The nanobody in this study covers one side of a DUF2218 domain-containing protein from Stappiaceae. The surface comprises part of a helix, an exposed strand bearing a tryptophan, and an acidic loop that leads into a second strand. All structures and binding outcomes here are computed predictions, with no measured affinities behind them.

Target sequence: MLCETATVPTTSASKYLQQLCKHFAHKVSVQWDAEKGEVDFPYGDCRIDATDTGLTFSCKAEDASNLSQMKEVIEDHLKRFAWREDLKFSWTQMA

Starting nanobody sequence: QVQLQESGGGLVQAGDSLRLSCAASGRTVSKLGMGWFRQAPGKEREFVAGIASDGSITHYADFVKGRFTISRDNVKNTVYLQMNSLKPEDTAVYYCAAASNRFLGTRARFYAYWGQGTQVTVSS

Computed backbone of the complex, before any changes:
Amino acid sequence: MLCETATVPTTSASKYLQQLCKHFAHKVSVQWDAEKGEVDFPYGDCRIDATDTGLTFSCKAEDASNLSQMKEVIEDHLKRFAWREDLKFSWTQMA
Amino acid sequence: QVQLQESGGGLVQAGDSLRLSCAASGRTVSKLGMGWFRQAPGKEREFVAGIASDGSITHYADFVKGRFTISRDNVKNTVYLQMNSLKPEDTAVYYCAAASNRFLGTRARFYAYWGQGTQVTVSS
């Protein structure tokens, strides 16, 4: 399993978490509240945490192709929801 | 352990309202997400509405279209489903469910405790 995390500074973290989880719930299994979400993509698992300072994404996938797909999907959707902001993703590979 | 008991079902006419209640016992559900599911004859059990443990976050299946409202009263250890503008296709057994954690979830597998169900029948 490959694991990467990202941080995204924003003061609207809970709003974006909820928008992401509500959107993905149409397609895949999701559970969430205002501060955390868990999304079961076909290509891997993503946990989302929201705090006053930003979002944290923790992504796990079997291989680099699946992980890249998950990261792309997350970035594309979040950037669409956050059209008023220039959000910065800082991805870090984990053990 | 948590025991859940639904009440408030019955036979109504299209356009009517019903309020379902779900009383929890055995322990408080105040730290758990809660949901309502339904099952019509010959169909899979399907998500209707969910609410996170603190009541601040709710989610509804697309077919609800603003007609139903989930709420919770953690002091009374009770969850409600207000159902307005009922249609014949809403006819089903409605189940209250408690999650294994504080989240609302959109699939039955996220819920550890289930009530016995209450029948809702909507005639045209």

Residues are numbered sequentially along each chain, without an antibody numbering scheme, and every substitution is in the binder. At the start, the binder's CDR3 loop runs along target residues S29 to W32, reaching charged side chains on either side. Its CDR2 loop lies against the target's helical Q18 and K22 and the stretch from W32 to A34.

## Round 1

Changing S to R at position 56, R to Y at position 102 and F to Y at position 110 gives a far poorer predicted binder. In CDR2, S56 only grazes target A34. In CDR3, R102 forms salt bridges with target D33 and E35, while F110 rests on S29, V30 and Q31. Tyrosine cannot replace those salt bridges, a plausible cost, but the variant has no reliable modelled pose. The starting design stays.

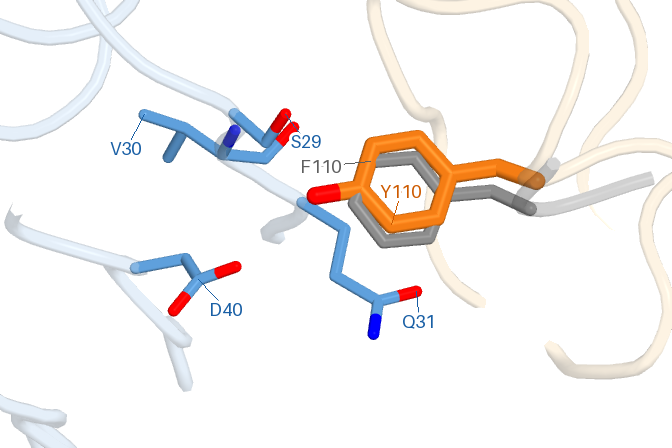
F to Y at position 110 near target S29, V30 and Q31, with the old side chain gray, the new one orange and target residues blue. Dashes in these pictures mark polar contacts in a single prediction; some don't hold up in repeat predictions, and the text doesn't count them.

## Round 2

Three CDR3 substitutions, R to Y at position 102, R to F at position 109 and F to L at position 110, are predicted to be severely damaging. R109 pairs with target D40, so replacing both arginines removes the positive partners of three acidic residues. Leucine also offers the strand less surface than phenylalanine. No dependable pose emerges, and the substitutions are dropped.

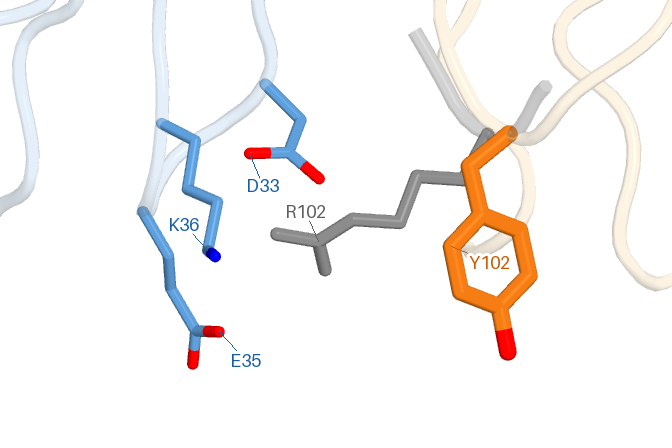
R to Y at position 102, overlaid on the earlier pose, beside target D33, E35 and K36.

## Round 3

With A to K at position 52 and F to S at position 103, the variant is a much poorer predicted binder. A52 sits against target D33, and F103 spreads across Q31, W32, D33, K36 and E38. Lysine complements aspartate but may not fit an alanine's space, and serine gives up most of the packing surface. The pose is too uncertain to check either idea, and neither substitution is kept.

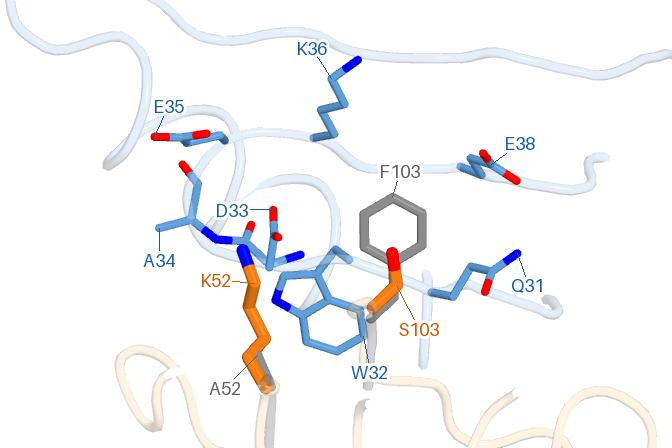
A to K at position 52 and F to S at position 103, overlaid on the earlier pose, near target Q31 to K36.

## Round 4

Substituting I to Y at position 57 and F to Y at position 110 is predicted to be highly damaging. I57 fits against target Q18, D33 and A34, between helix and loop, where an aromatic ring may be too large. Position 110 gains only a hydroxyl group. The variant cannot be placed with confidence, so the starting design stands.

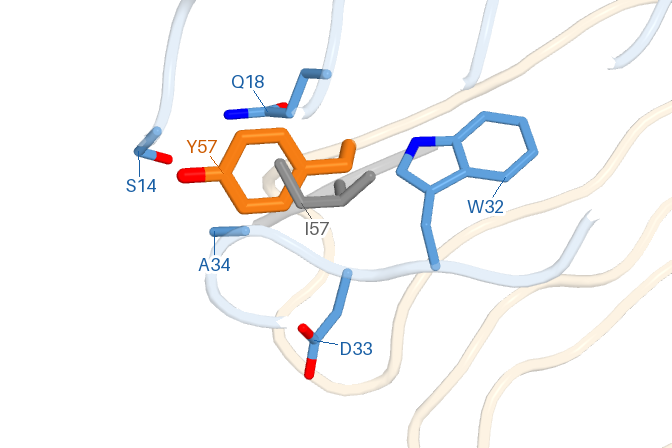
I to Y at position 57 among target Q18, W32, D33 and A34.

## Round 5

The combination of A to L at position 52, S to W at position 53 and F to R at position 110 makes a far poorer predicted binder. S53 has no lasting target contact, but enlarging both it and A52 could crowd CDR2 near target D33. Arginine replaces the ring covering target S29 to Q31 with a flexible, charged chain. No convincing pose results, and the variant is discarded.

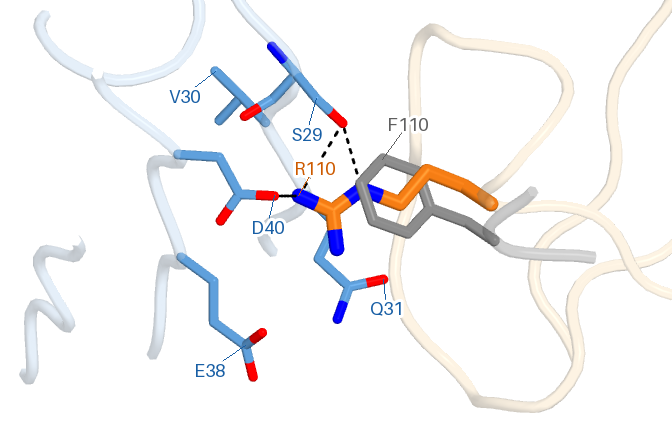
F to R at position 110 near target S29, V30, Q31 and D40.

## Round 6

Changing R to T at position 107 and F to Y at position 110 gives a far better predicted binder. T107 keeps the arginine's contact with target S29 and adds a hydrogen bond to it. Y110 preserves the packing on S29 to Q31 and adds hydrogen bonding to the target backbone at S29 and V30, as a hydroxyl beside an exposed strand can. Binder R102 also ceases to lie close to the like-charged target K36.

Both substitutions are carried forward, and the credit cannot be divided. Y110 also appeared in rounds 1 and 4, suggesting that its companions caused those losses or that it needs the change at 107.

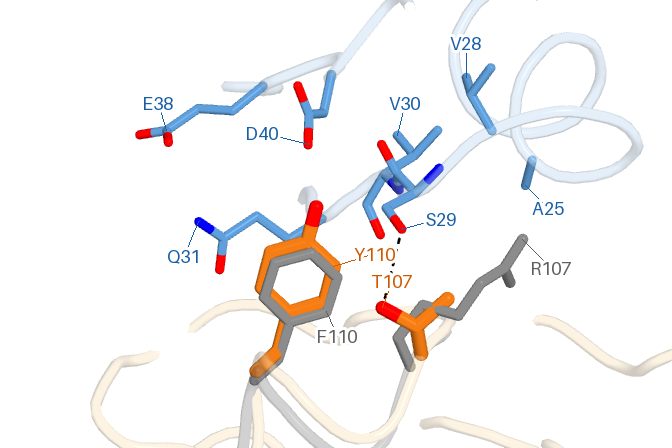
R to T at position 107 and F to Y at position 110 beside target S29, V30 and Q31.

## Round 7

Against this new best design so far, R to Q at position 102, T to Y at position 106 and Y to K at position 110 are predicted to be very damaging. T106 nestles against target A25 and W32 and hydrogen bonds to the V30 backbone, a site where tyrosine may not fit. Glutamine lacks the charge of R102, and lysine lacks the ring and hydroxyl of Y110. The pose is unresolved, and none is retained.

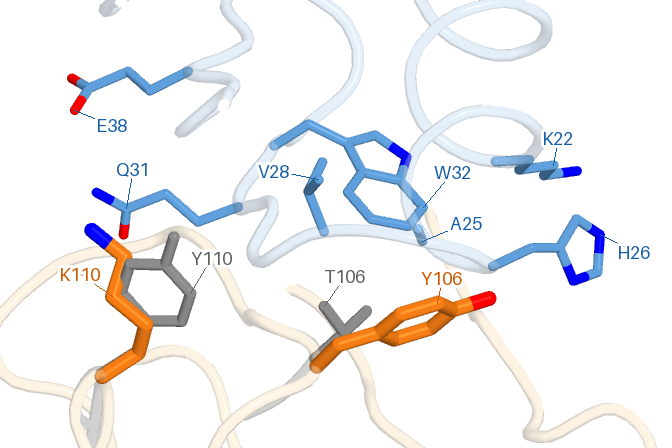
T to Y at position 106 and Y to K at position 110, overlaid on the earlier pose, near target A25, Q31 and W32.

## Round 8

A much poorer predicted binder results from H to I at position 59 and R to G at position 109. The flat ring of H59 lies against target K22 and W32, a fit that branched isoleucine may not reproduce. Glycine forfeits the salt bridge to target D40 and may loosen CDR3. The variant lacks a trustworthy pose and is set aside.

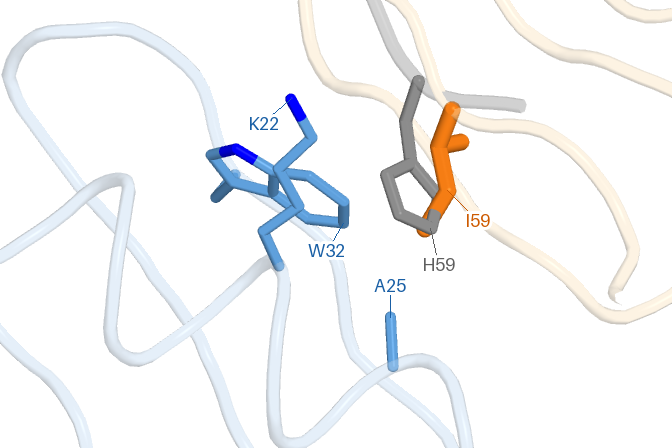
H to I at position 59 beside target K22, A25 and W32.

## Round 9

Introducing L to H at position 104 and Y to R at position 110 is predicted to be strongly damaging. L104 touches target W32 with its side chain and pairs with it through a backbone hydrogen bond. Histidine could in principle keep that bond, but is more polar and differently shaped, while arginine removes the tyrosine ring from the strand. No firm pose is found, and the round 6 design remains.

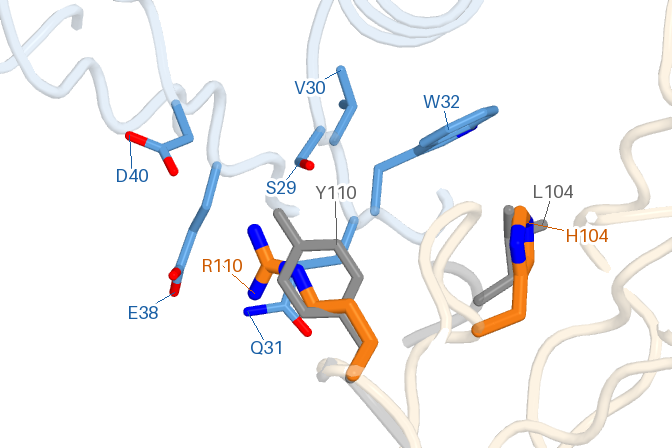
L to H at position 104 and Y to R at position 110, overlaid on the earlier pose, near target S29 to W32.

## Round 10

With T to D at position 58 and L to Y at position 104, the nanobody is again a far poorer predicted binder. T58 only brushes target K22, which aspartate might attract. Tyrosine at 104, however, may be too bulky to let the backbone approach target W32. The uncertain pose leaves this an inference, and both are rejected.

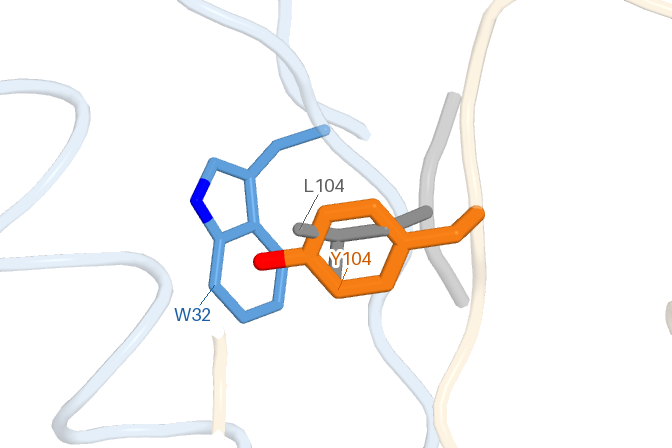
L to Y at position 104, overlaid on the earlier pose, beside target W32.

## Round 11

Together, I to S at position 57, R to P at position 102 and T to R at position 107 are predicted to be heavily damaging. S57 exchanges packing on target D33 and A34 for hydrogen bonds to Q18 and the A34 backbone. R107 keeps both the contact and the hydrogen bond with target S29. P102 loses both salt bridges and scarcely reaches target D33. The new hydrogen bonds apparently cannot repay the lost charge pairing and packing, and the variant is dropped.

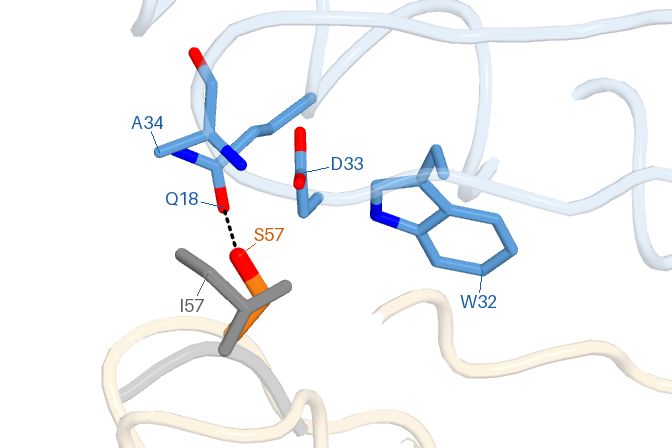
I to S at position 57 among target Q18, W32, D33 and A34.

## Round 12

The substitutions I to Y at position 57, L to W at position 104 and T to S at position 107 yield a much poorer predicted binder. Serine keeps a hydroxyl that could meet target S29. The other two put large rings where aliphatic side chains meet target W32 to A34, so crowding is a reasonable suspicion, though no reliable pose confirms it. The best design so far is unchanged.

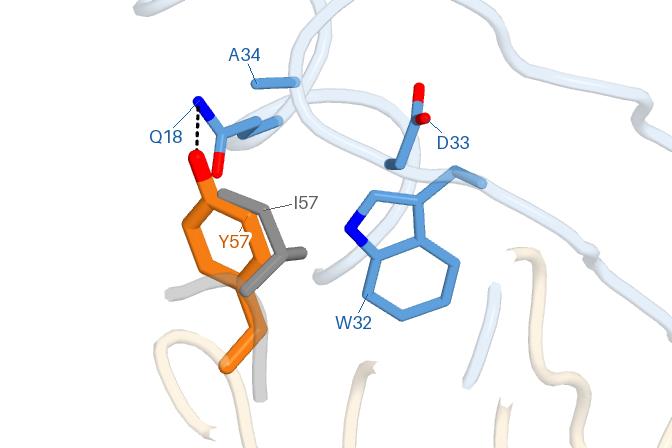
I to Y at position 57 near target Q18 and W32 to A34.

## Round 13

Pairing I to Y at position 57 with L to F at position 104 is predicted to be severely damaging. Phenylalanine is nonpolar like leucine, but its rigid ring may sit badly against target W32. Tyrosine at 57, beside target D33 and A34, could equally be responsible. The pose is again indeterminate, and neither is adopted.

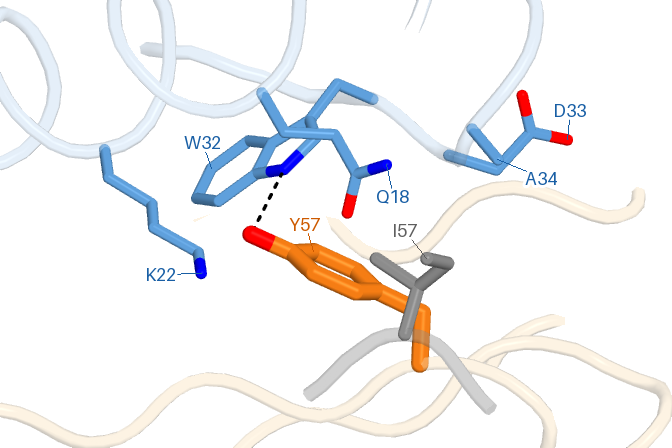
I to Y at position 57 with target Q18, K22 and W32 to A34.

## Round 14

Changing N to T at position 101, T to S at position 106 and Y to I at position 110 produces a far poorer predicted binder. T101 loses the asparagine's hydrogen bond to target Q31. S106 keeps the bonds to target V30 and adds one to the V28 backbone, but no longer packs on W32. I110 only skims Q31, giving up the tyrosine's packing and hydrogen bonds. This thinner coverage of the strand probably explains the result, and the round 6 design stays.

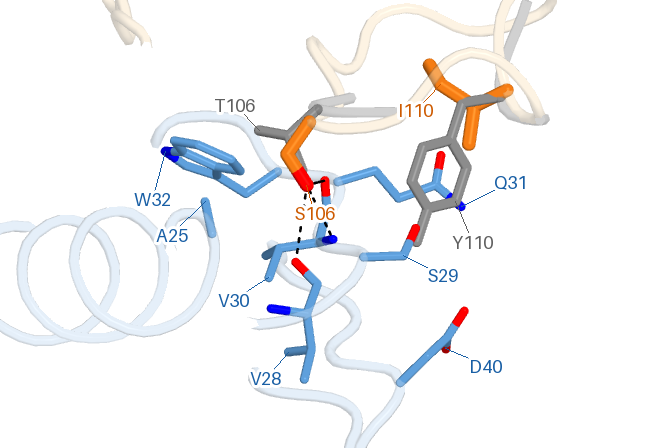
T to S at position 106 and Y to I at position 110 along target V28 to W32.

## Round 15

The set H to L at position 59, R to H at position 102 and L to F at position 104 is predicted to be highly damaging. It reshapes two side chains that touch target W32. Histidine, shorter than arginine and mostly neutral, is also an unlikely partner for both target D33 and E35. No credible pose emerges, and nothing is carried forward.

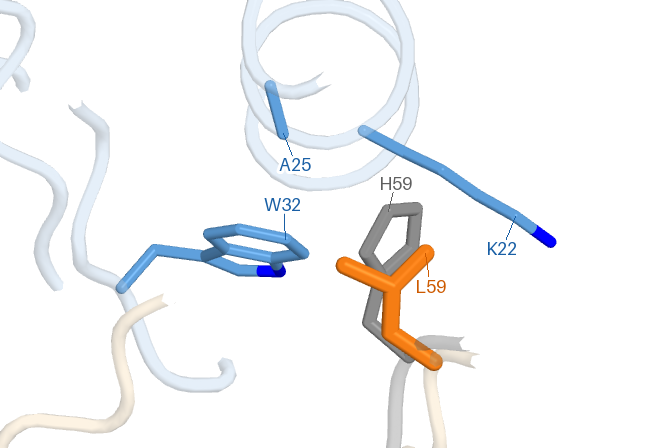
H to L at position 59 beside target K22, A25 and W32.

## Round 16

With I to V at position 57, F to L at position 103 and T to S at position 107, the variant is a better predicted binder. V57 keeps target D33 and A34 and now also touches W32. L103 still covers Q31 to D33 but no longer reaches K36, and S107 makes only glancing contact with S29. Smaller side chains may let the loops settle more comfortably, although the contacts do not clearly explain the gain. All three enter the best design so far.

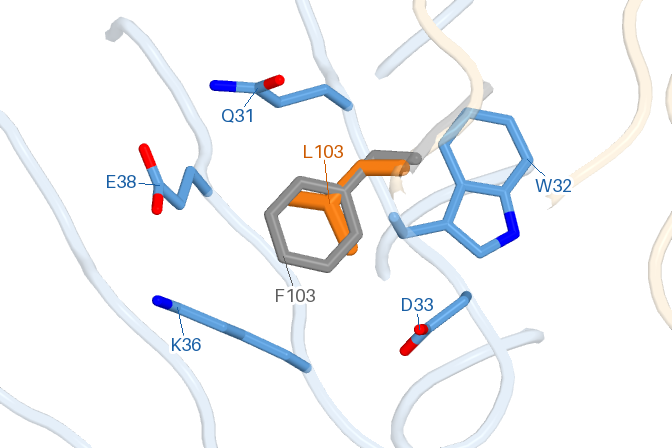
F to L at position 103 near target Q31, W32, D33 and K36.

## Round 17

Substituting R to V at position 102, L to F at position 103 and R to P at position 109 is predicted to be very damaging. F103 regains target K36, and S107 forms a hydrogen bond to S29. However, the salt bridges to target D33, E35 and D40 all disappear. N101 also loses its bond to target Q31, and Y110 its hold on S29. Since F103 served in earlier designs, the arginine replacements are the likelier cause. The variant is rejected.

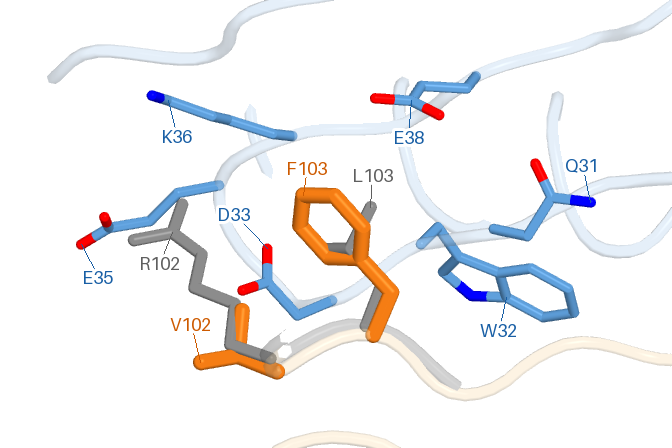
R to V at position 102 and L to F at position 103 near target Q31 to E35.

## What the target favors

The best design overall comes from round 16 and carries V57, L103, S107 and Y110. It is a far better predicted binder than the start, with a confidently modelled interface.

Final nanobody sequence: QVQLQESGGGLVQAGDSLRLSCAASGRTVSKLGMGWFRQAPGKEREFVAGIASDGSVTHYADFVKGRFTISRDNVKNTVYLQMNSLKPEDTAVYYCAAASNRLLGTSARYYAYWGQGTQVTVSS

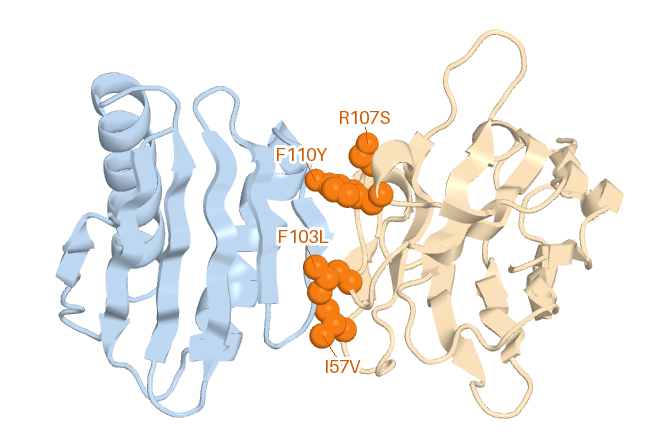
The final complex, with the target pale blue, the binder pale orange and side chains that differ from the start as orange spheres.

The predictions favor a CDR3 that follows the target's exposed strand, with L104 and T106 pairing with the backbone at W32 and V30, N101 bonding to Q31, and Y110 supplying both a ring and a hydroxyl. They favor arginine at binder position 102 for target D33 and E35, and at 109 for D40. Around target W32 and D33, compact side chains do best: alanine at 52, valine or isoleucine at 57, histidine at 59, and leucine or phenylalanine at 103. Position 107 accepts threonine or serine.

The predictions disfavor replacing either arginine, enlarging position 52, placing aromatic rings at 57, 104 or 106, and removing the ring at 110. Because no substitution was tested alone, these preferences are inferences, best supported where a pattern recurs across rounds.